User: The target is the cell shape determination protein CcmA from Hyphomicrobiaceae, possibly just one domain of it: MREQAFYISADVRIGGSVITDNDVVVAGAVEGRITCRNLRIEPGAVITGDLIADEVDLAGIVRGNVFAHVLYLRSSCQVFGDIFHE

The starting binder is a nanobody: QVQLVESGGGSVQAGGSLRLSCAASGSTDSLGLMGWFRQAPGKEREGVAALLKVINKTYYADSVKGRFTVSLDNAKNTVYLQMNSLKPEDTALYYCAAADVVVLGRNPFDNIKYWGQGTQVTVSA

Here is the predicted structure of the unmutated complex.
Amino acid sequence: MREQAFYISADVRIGGSVITDNDVVVAGAVEGRITCRNLRIEPGAVITGDLIADEVDLAGIVRGNVFAHVLYLRSSCQVFGDIFHE
Amino acid sequence: QVQLVESGGGSVQAGGSLRLSCAASGSTDSLGLMGWFRQAPGKEREGVAALLKVINKTYYADSVKGRFTVSLDNAKNTVYLQMNSLKPEDTALYYCAAADVVVLGRNPFDNIKYWGQGTQVTVSA
């Protein structure tokens, strides 16, 4: 079972960077960079900025680049930028 | 639930061409990947070609690059594998495959959810 993640709920809008050694789940909006262990972007979430993680599970919208060792792309996702894996 | 039905297999001499078809039915809008695997006798099943629908990109195994082309007819929910310049080592049972989720950065074929029954391709010297 994964450890409890830092959760950004759908009503939250963050301007700035999110930096953690642990997991992050985004249901809201982030305007900035996210750097974490495992990252899940839920349907309806919108990220403007780069994503840097070990694993990214992407179901929402990203306007920026994605850097991950492993990337899971759900049918609902949209990526407006480049994807870099390894 | 998705069902996959392959067709177009057969026998051909080296240097020839074949076109495989895979008709998908059911909840096909949820699919993120459709593609082709093959398995030769005594060998592990290997990914051959895939269309990553979510990001509109194609993947090819090194052994088939430049010779095989994967394409999709969305109106018919049918994925094709055009196989040109066939070699005896291409002889295998070819499977249509599909996944809900596209995986990048490790074996993308570890997440296959739907498989067809397979169609035999035999290439003689």

Where do they meet?

Expert: The site covers target strand residues E55, V70, L71, Y72, L73, V79, I83 and H85, and loop residues H69, R74, S75 and C77. The binder's CDR3 runs alongside the strand, with V102 and L104 forming backbone-to-backbone hydrogen bonds to target L73 and L71. From CDR2, V54 and I55 lean on target L73. Numbering is sequential along each chain and follows no antibody scheme. Every structure and every shift in binding here comes from computation, not from measurement.

User: What does L104I/P108I do to the binder?

Expert: This mutant is a better predicted binder and becomes the working design. In CDR3, L104 lies against target L71, L73, I83 and H85. Isoleucine keeps the backbone bond to L71, but of those side-chain contacts only H85 remains. Position 108 has no lasting target contact with either residue, while binder R106 gains a salt bridge to target E55. Isoleucine branches at its beta carbon, which favors strand geometry, and removing proline frees the backbone. Either could help, so neither change can take the credit alone.

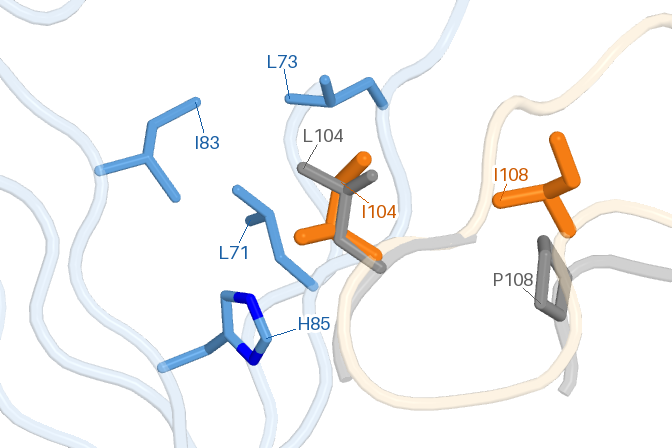
L104I/P108I, with old side chains in gray, new ones in orange, and target L71, L73, I83 and H85 in blue. The close-ups each come from a single predicted structure, whose polar contacts are dashed; only those that persist from model to model count as bonds in the text.

User: What about V102N in CDR3?

Expert: It is predicted to bind far more weakly. Binder V102 both pairs with the backbone of target L73 and rests against that residue. With asparagine, no reliable complex emerges, so the new contacts are unknown. A polar amide is probably a poor neighbor for leucine, and asparagine is less inclined than valine to form a strand.

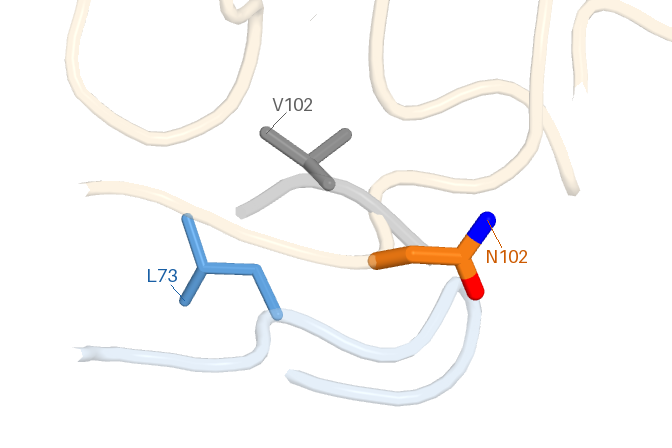
V102N beside target L73.

User: And S30D, in CDR1?

Expert: Predicted binding is about the same, so the working design keeps serine. Either residue only brushes target S75, which suggests that the added negative charge has little to interact with.

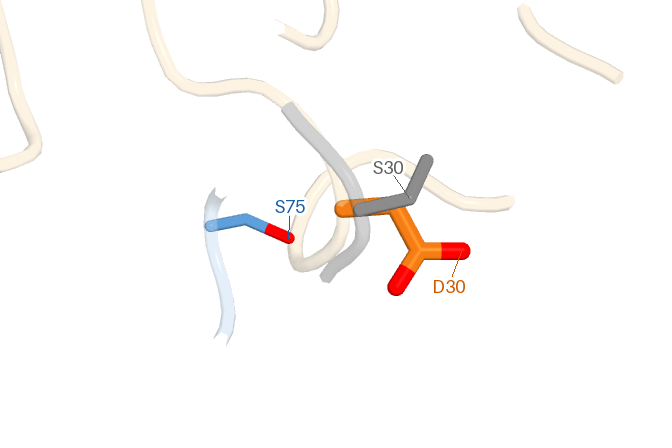
S30D near target S75.

User: How does I104L/G105D fare?

Expert: It is a much poorer predicted binder. In the working design, I104 bonds to the backbone of target L71 and touches H85, while G105 grazes target H69, V70 and H85. The mutant has no dependable placement. The starting design accommodates leucine at 104, so suspicion falls on an aspartate crowding the glycine's spot, though this pair does not isolate it.

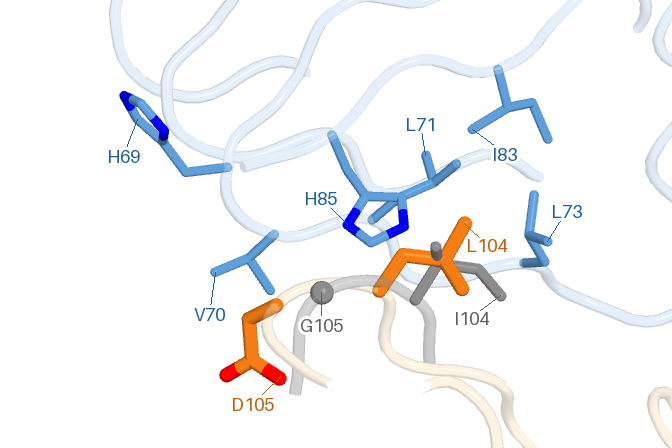
I104L/G105D with target H69, V70, L71, L73, I83 and H85.

User: What happens with V54F in CDR2?

Expert: The mutant is predicted to bind much more weakly. Binder V54 sits just within reach of target L73, R74, S75 and C77. With phenylalanine, the binder's position becomes uncertain, perhaps because a rigid ring is too large for the space beside that target loop.

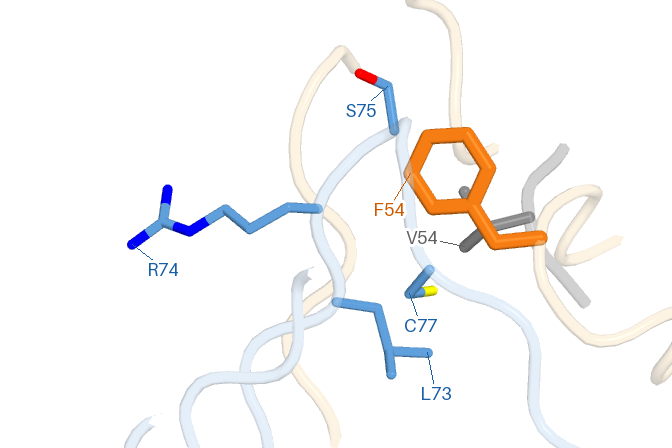
V54F with target L73, R74, S75 and C77.

User: And I104A?

Expert: That is a far poorer predicted binder, with no trustworthy arrangement on the target. Alanine could in principle keep the binder's backbone bond to target L71, but it lacks the bulk that isoleucine sets against H85. The position seems to need a substantial hydrophobic side chain as well as its backbone.

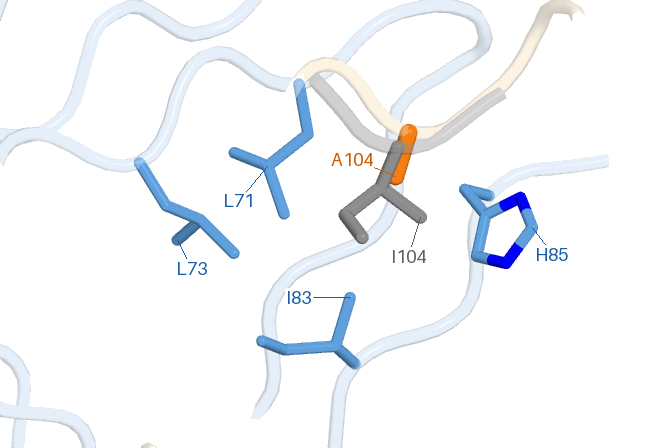
I104A with target L71, L73, I83 and H85.

User: What does V101Y do in CDR3?

Expert: This mutant is predicted to bind more tightly, and Y101 joins the working design. Valine and tyrosine both lie against target Y72 and R74, so the partners are unchanged. The likely difference is in how well they are covered: an aromatic ring offers a broad face to another tyrosine and can interact favorably with arginine's positive charge.

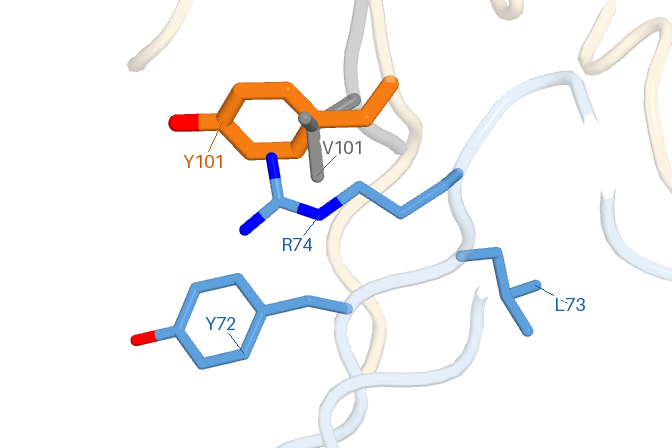
V101Y with target Y72, L73 and R74.

User: With Y101 in place, what does V102N do?

Expert: It gives a poorer predicted binder, though the loss is smaller than before, and valine stays. Asparagine keeps the backbone bond to target L73 but loses valine's side-chain contact with it. Binder I55 also loses its contact with L73, while I104 gains one. Y101 may help hold the complex together, but a polar group still appears ill suited to this hydrophobic patch.

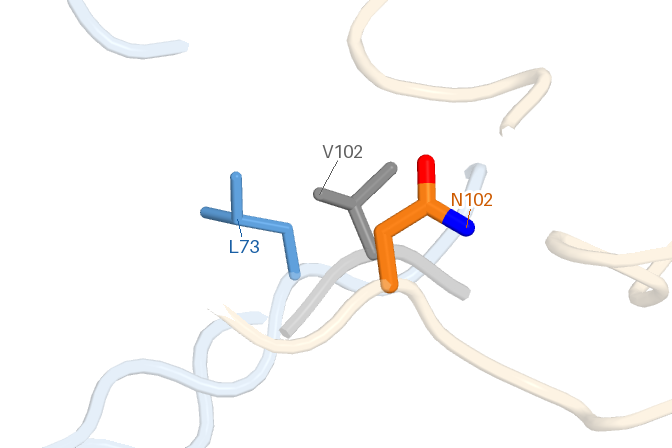
V102N next to target L73.

User: And S30D on this background?

Expert: There is no appreciable difference in predicted binding, and the change is not kept. Binder residue 30 again only skims target S75, whether it is serine or aspartate.

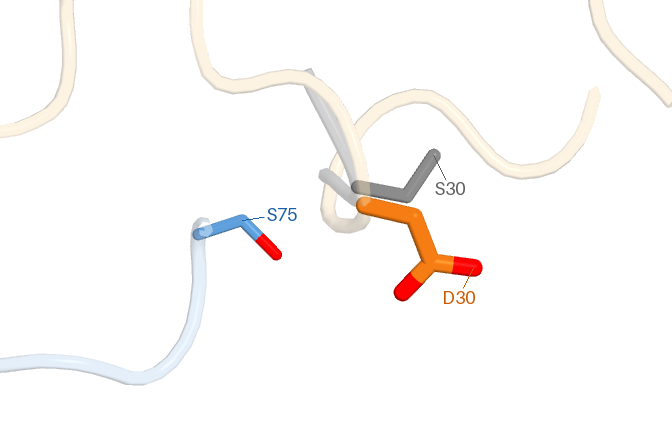
S30D alongside target S75.

User: What about V103P in CDR3?

Expert: Predicted binding is far weaker. Binder V103 rests on target Y72, between the two residues that pair with the target's backbone, and with proline the binder finds no convincing position. Proline lacks an amide hydrogen and restricts the backbone, so it probably distorts this extended stretch.

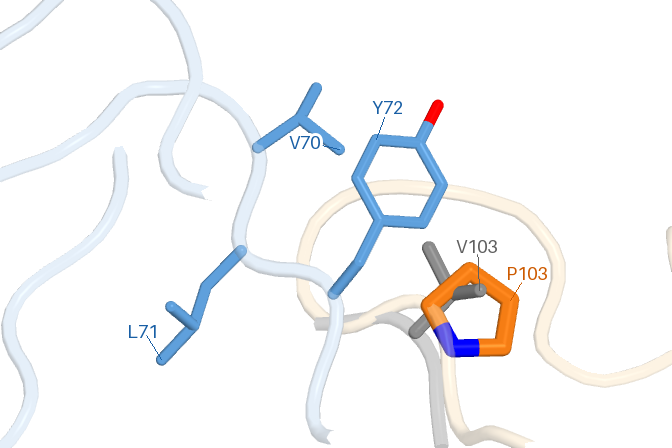
V103P with target V70, L71 and Y72.

User: How does I55E in CDR2 turn out?

Expert: It makes a much poorer predicted binder. Binder I55 sits against target L73, whereas the glutamate mutant yields no reliable structure of the complex. Putting a carboxylate against leucine would strip away water without supplying a compensating partner, which may explain the loss.

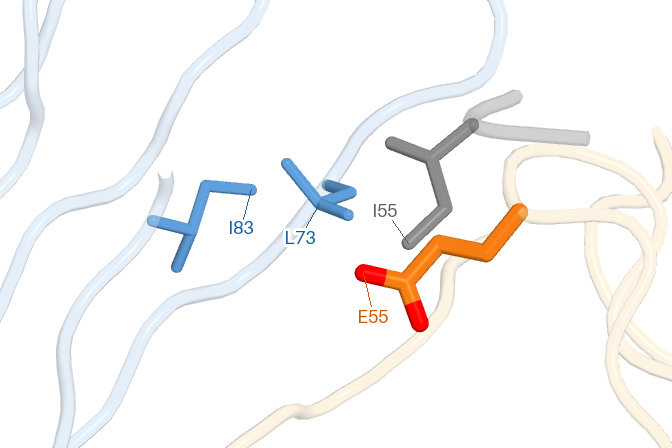
Binder change I55E with target L73 and I83.

User: And I55V at the same position?

Expert: It is predicted to bind more weakly, though the drop is less severe than with glutamate. Valine is one carbon shorter than isoleucine and only grazes target L73 and I83. Binder I104 picks up a contact with L73, apparently too little to compensate. Reach seems to matter here along with hydrophobicity, and I55 stays.

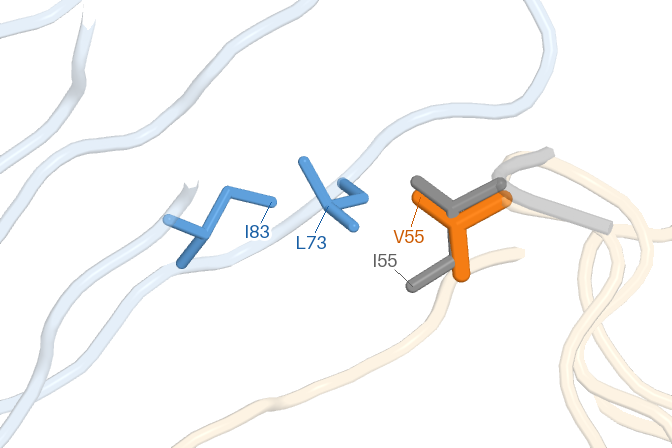
Binder change I55V with target L73 and I83.

User: What comes of N56G/Y101V?

Expert: This mutant is a far poorer predicted binder. Binder residue 56, in CDR2, makes no consistent target contact as asparagine or glycine, and V101 still touches target Y72 and R74, so the contacts do not explain a drop this large. Giving up the tyrosine reverses an earlier gain, and glycine may also loosen CDR2, but their shares cannot be separated here.

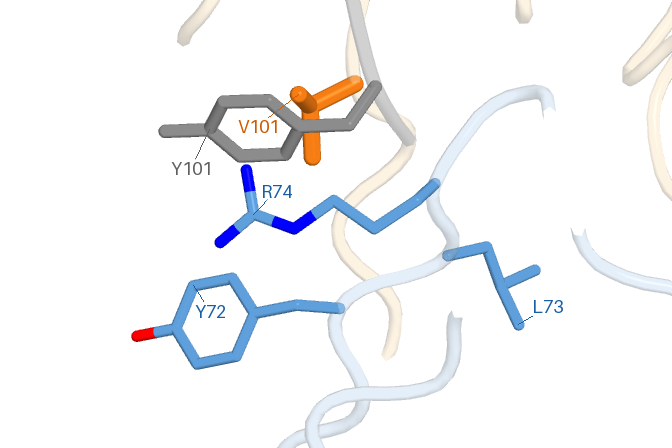
The Y101V change with target Y72, L73 and R74.

User: What about G105N by itself?

Expert: It is predicted to bind much more weakly. Where binder G105 merely skirts target H69 and H85, asparagine presses on both and hydrogen-bonds to the backbone of H69. Binder I104 also gains contact with target L73. These added contacts do not account for the result. The loop may need glycine's small size or backbone freedom, which would also fit the mutant carrying G105D.

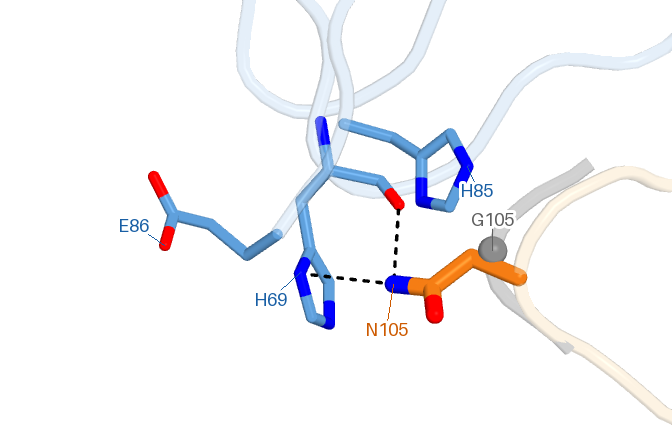
G105N with target H69, H85 and E86.

User: And G32A in CDR1?

Expert: The result is a better predicted binder, so A32 enters the working design. Glycine has no persistent target contact, while alanine settles against target S75. Elsewhere, binder V54 now rests on target C77 and I104 on L73, although V102 loses its side-chain contact with L73. The methyl group plausibly fills a small gap, and alanine may also steady CDR1.

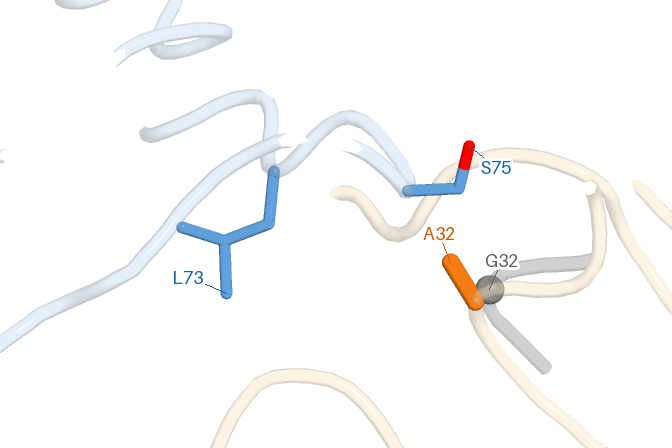
G32A with target L73 and S75.

User: With A32 present, what does S30D do?

Expert: Predicted binding is essentially unchanged, and serine is retained. Binder residue 30 now hydrogen-bonds to target S75 through its backbone, which aspartate does equally well. That would explain why the side chain makes so little difference.

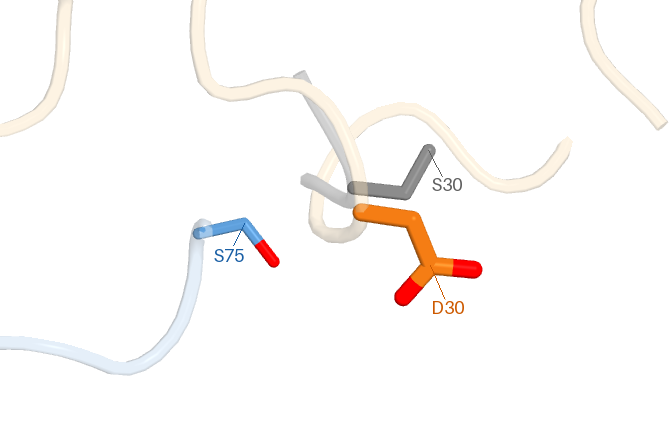
S30D and target S75.

User: How about D100H/I104K in CDR3?

Expert: That mutant is predicted to bind far more weakly, and its placement is unresolved. Binder D100 lightly touches target R74 and S75, while I104 bonds to the backbone of L71 and nestles against L71, L73 and H85. Lysine would bring a charge into that largely hydrophobic patch, and histidine removes a negative charge near R74. Either or both could be responsible.

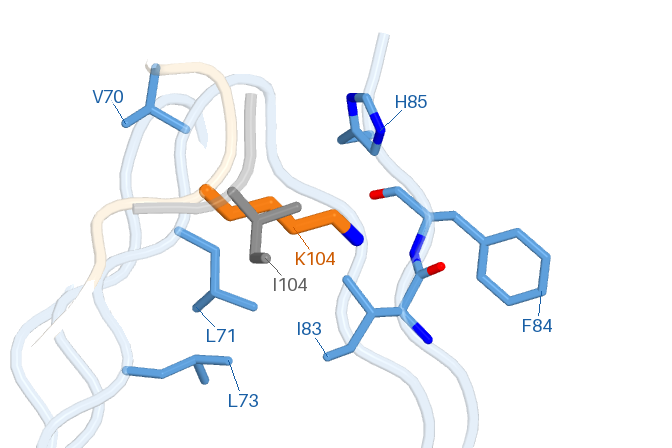
The I104K change, with the mutant overlaid on the earlier design's pose, beside target V70, L71, L73, I83, F84 and H85.

User: And R106K in CDR3?

Expert: It comes out about level in predicted binding, and the working design keeps arginine. Binder R106 forms a salt bridge with target E55, hydrogen-bonds to Y72 and lies against V70. Lysine retains only the V70 contact. The two polar interactions may therefore add little overall, perhaps because water competes for them.

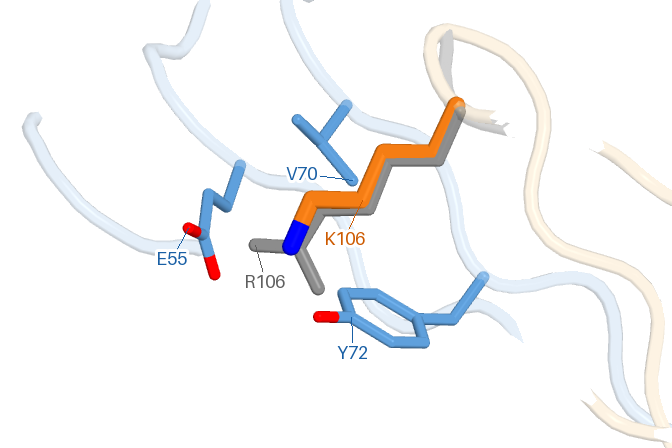
R106K with target E55, V70 and Y72.

User: Which design comes out best overall?

Expert: The one carrying G32A/V101Y/L104I/P108I, which is a far better predicted binder than the start and has a confidently modelled interface: QVQLVESGGGSVQAGGSLRLSCAASGSTDSLALMGWFRQAPGKEREGVAALLKVINKTYYADSVKGRFTVSLDNAKNTVYLQMNSLKPEDTALYYCAAADYVVIGRNIFDNIKYWGQGTQVTVSA

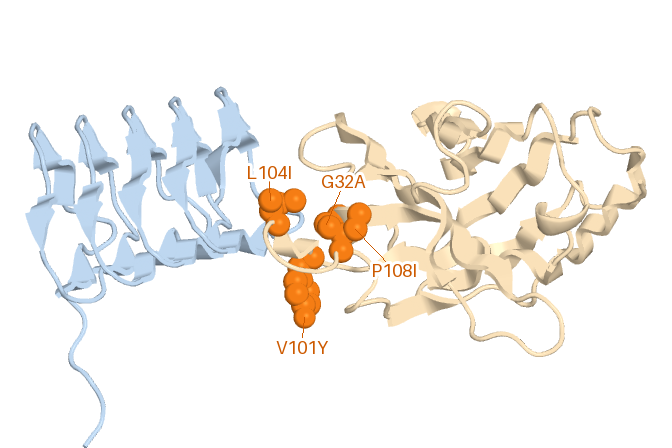
The whole final complex, with the target in pale blue, the binder in pale orange and the side chains that differ from the start as orange spheres.

User: So what does this target want from a binder?

Expert: The predictions favor an extended CDR3 whose residues 102 and 104 pair with the backbone of target L73 and L71. Along it, they favor an aromatic side chain at 101 against target Y72 and R74, valine at 102 and 103, and a sizeable hydrophobic residue such as isoleucine at 104 against target L71, L73 and H85. Glycine is preferred at 105, and either arginine or lysine serves at 106, beside target V70.

Around that strand, they favor closely fitted nonpolar side chains: isoleucine at binder 55 against target L73 and I83, valine at 54 against target L73, S75 and C77, and alanine at 32 against target S75. Position 30 accepts serine or aspartate.

They disfavor polar or charged groups next to target L73, proline within the paired stretch, extra bulk at binder 54 or 105, and shorter side chains at binder 55 or 104. A residue that adds contacts, as asparagine does at 105, can still weaken predicted binding.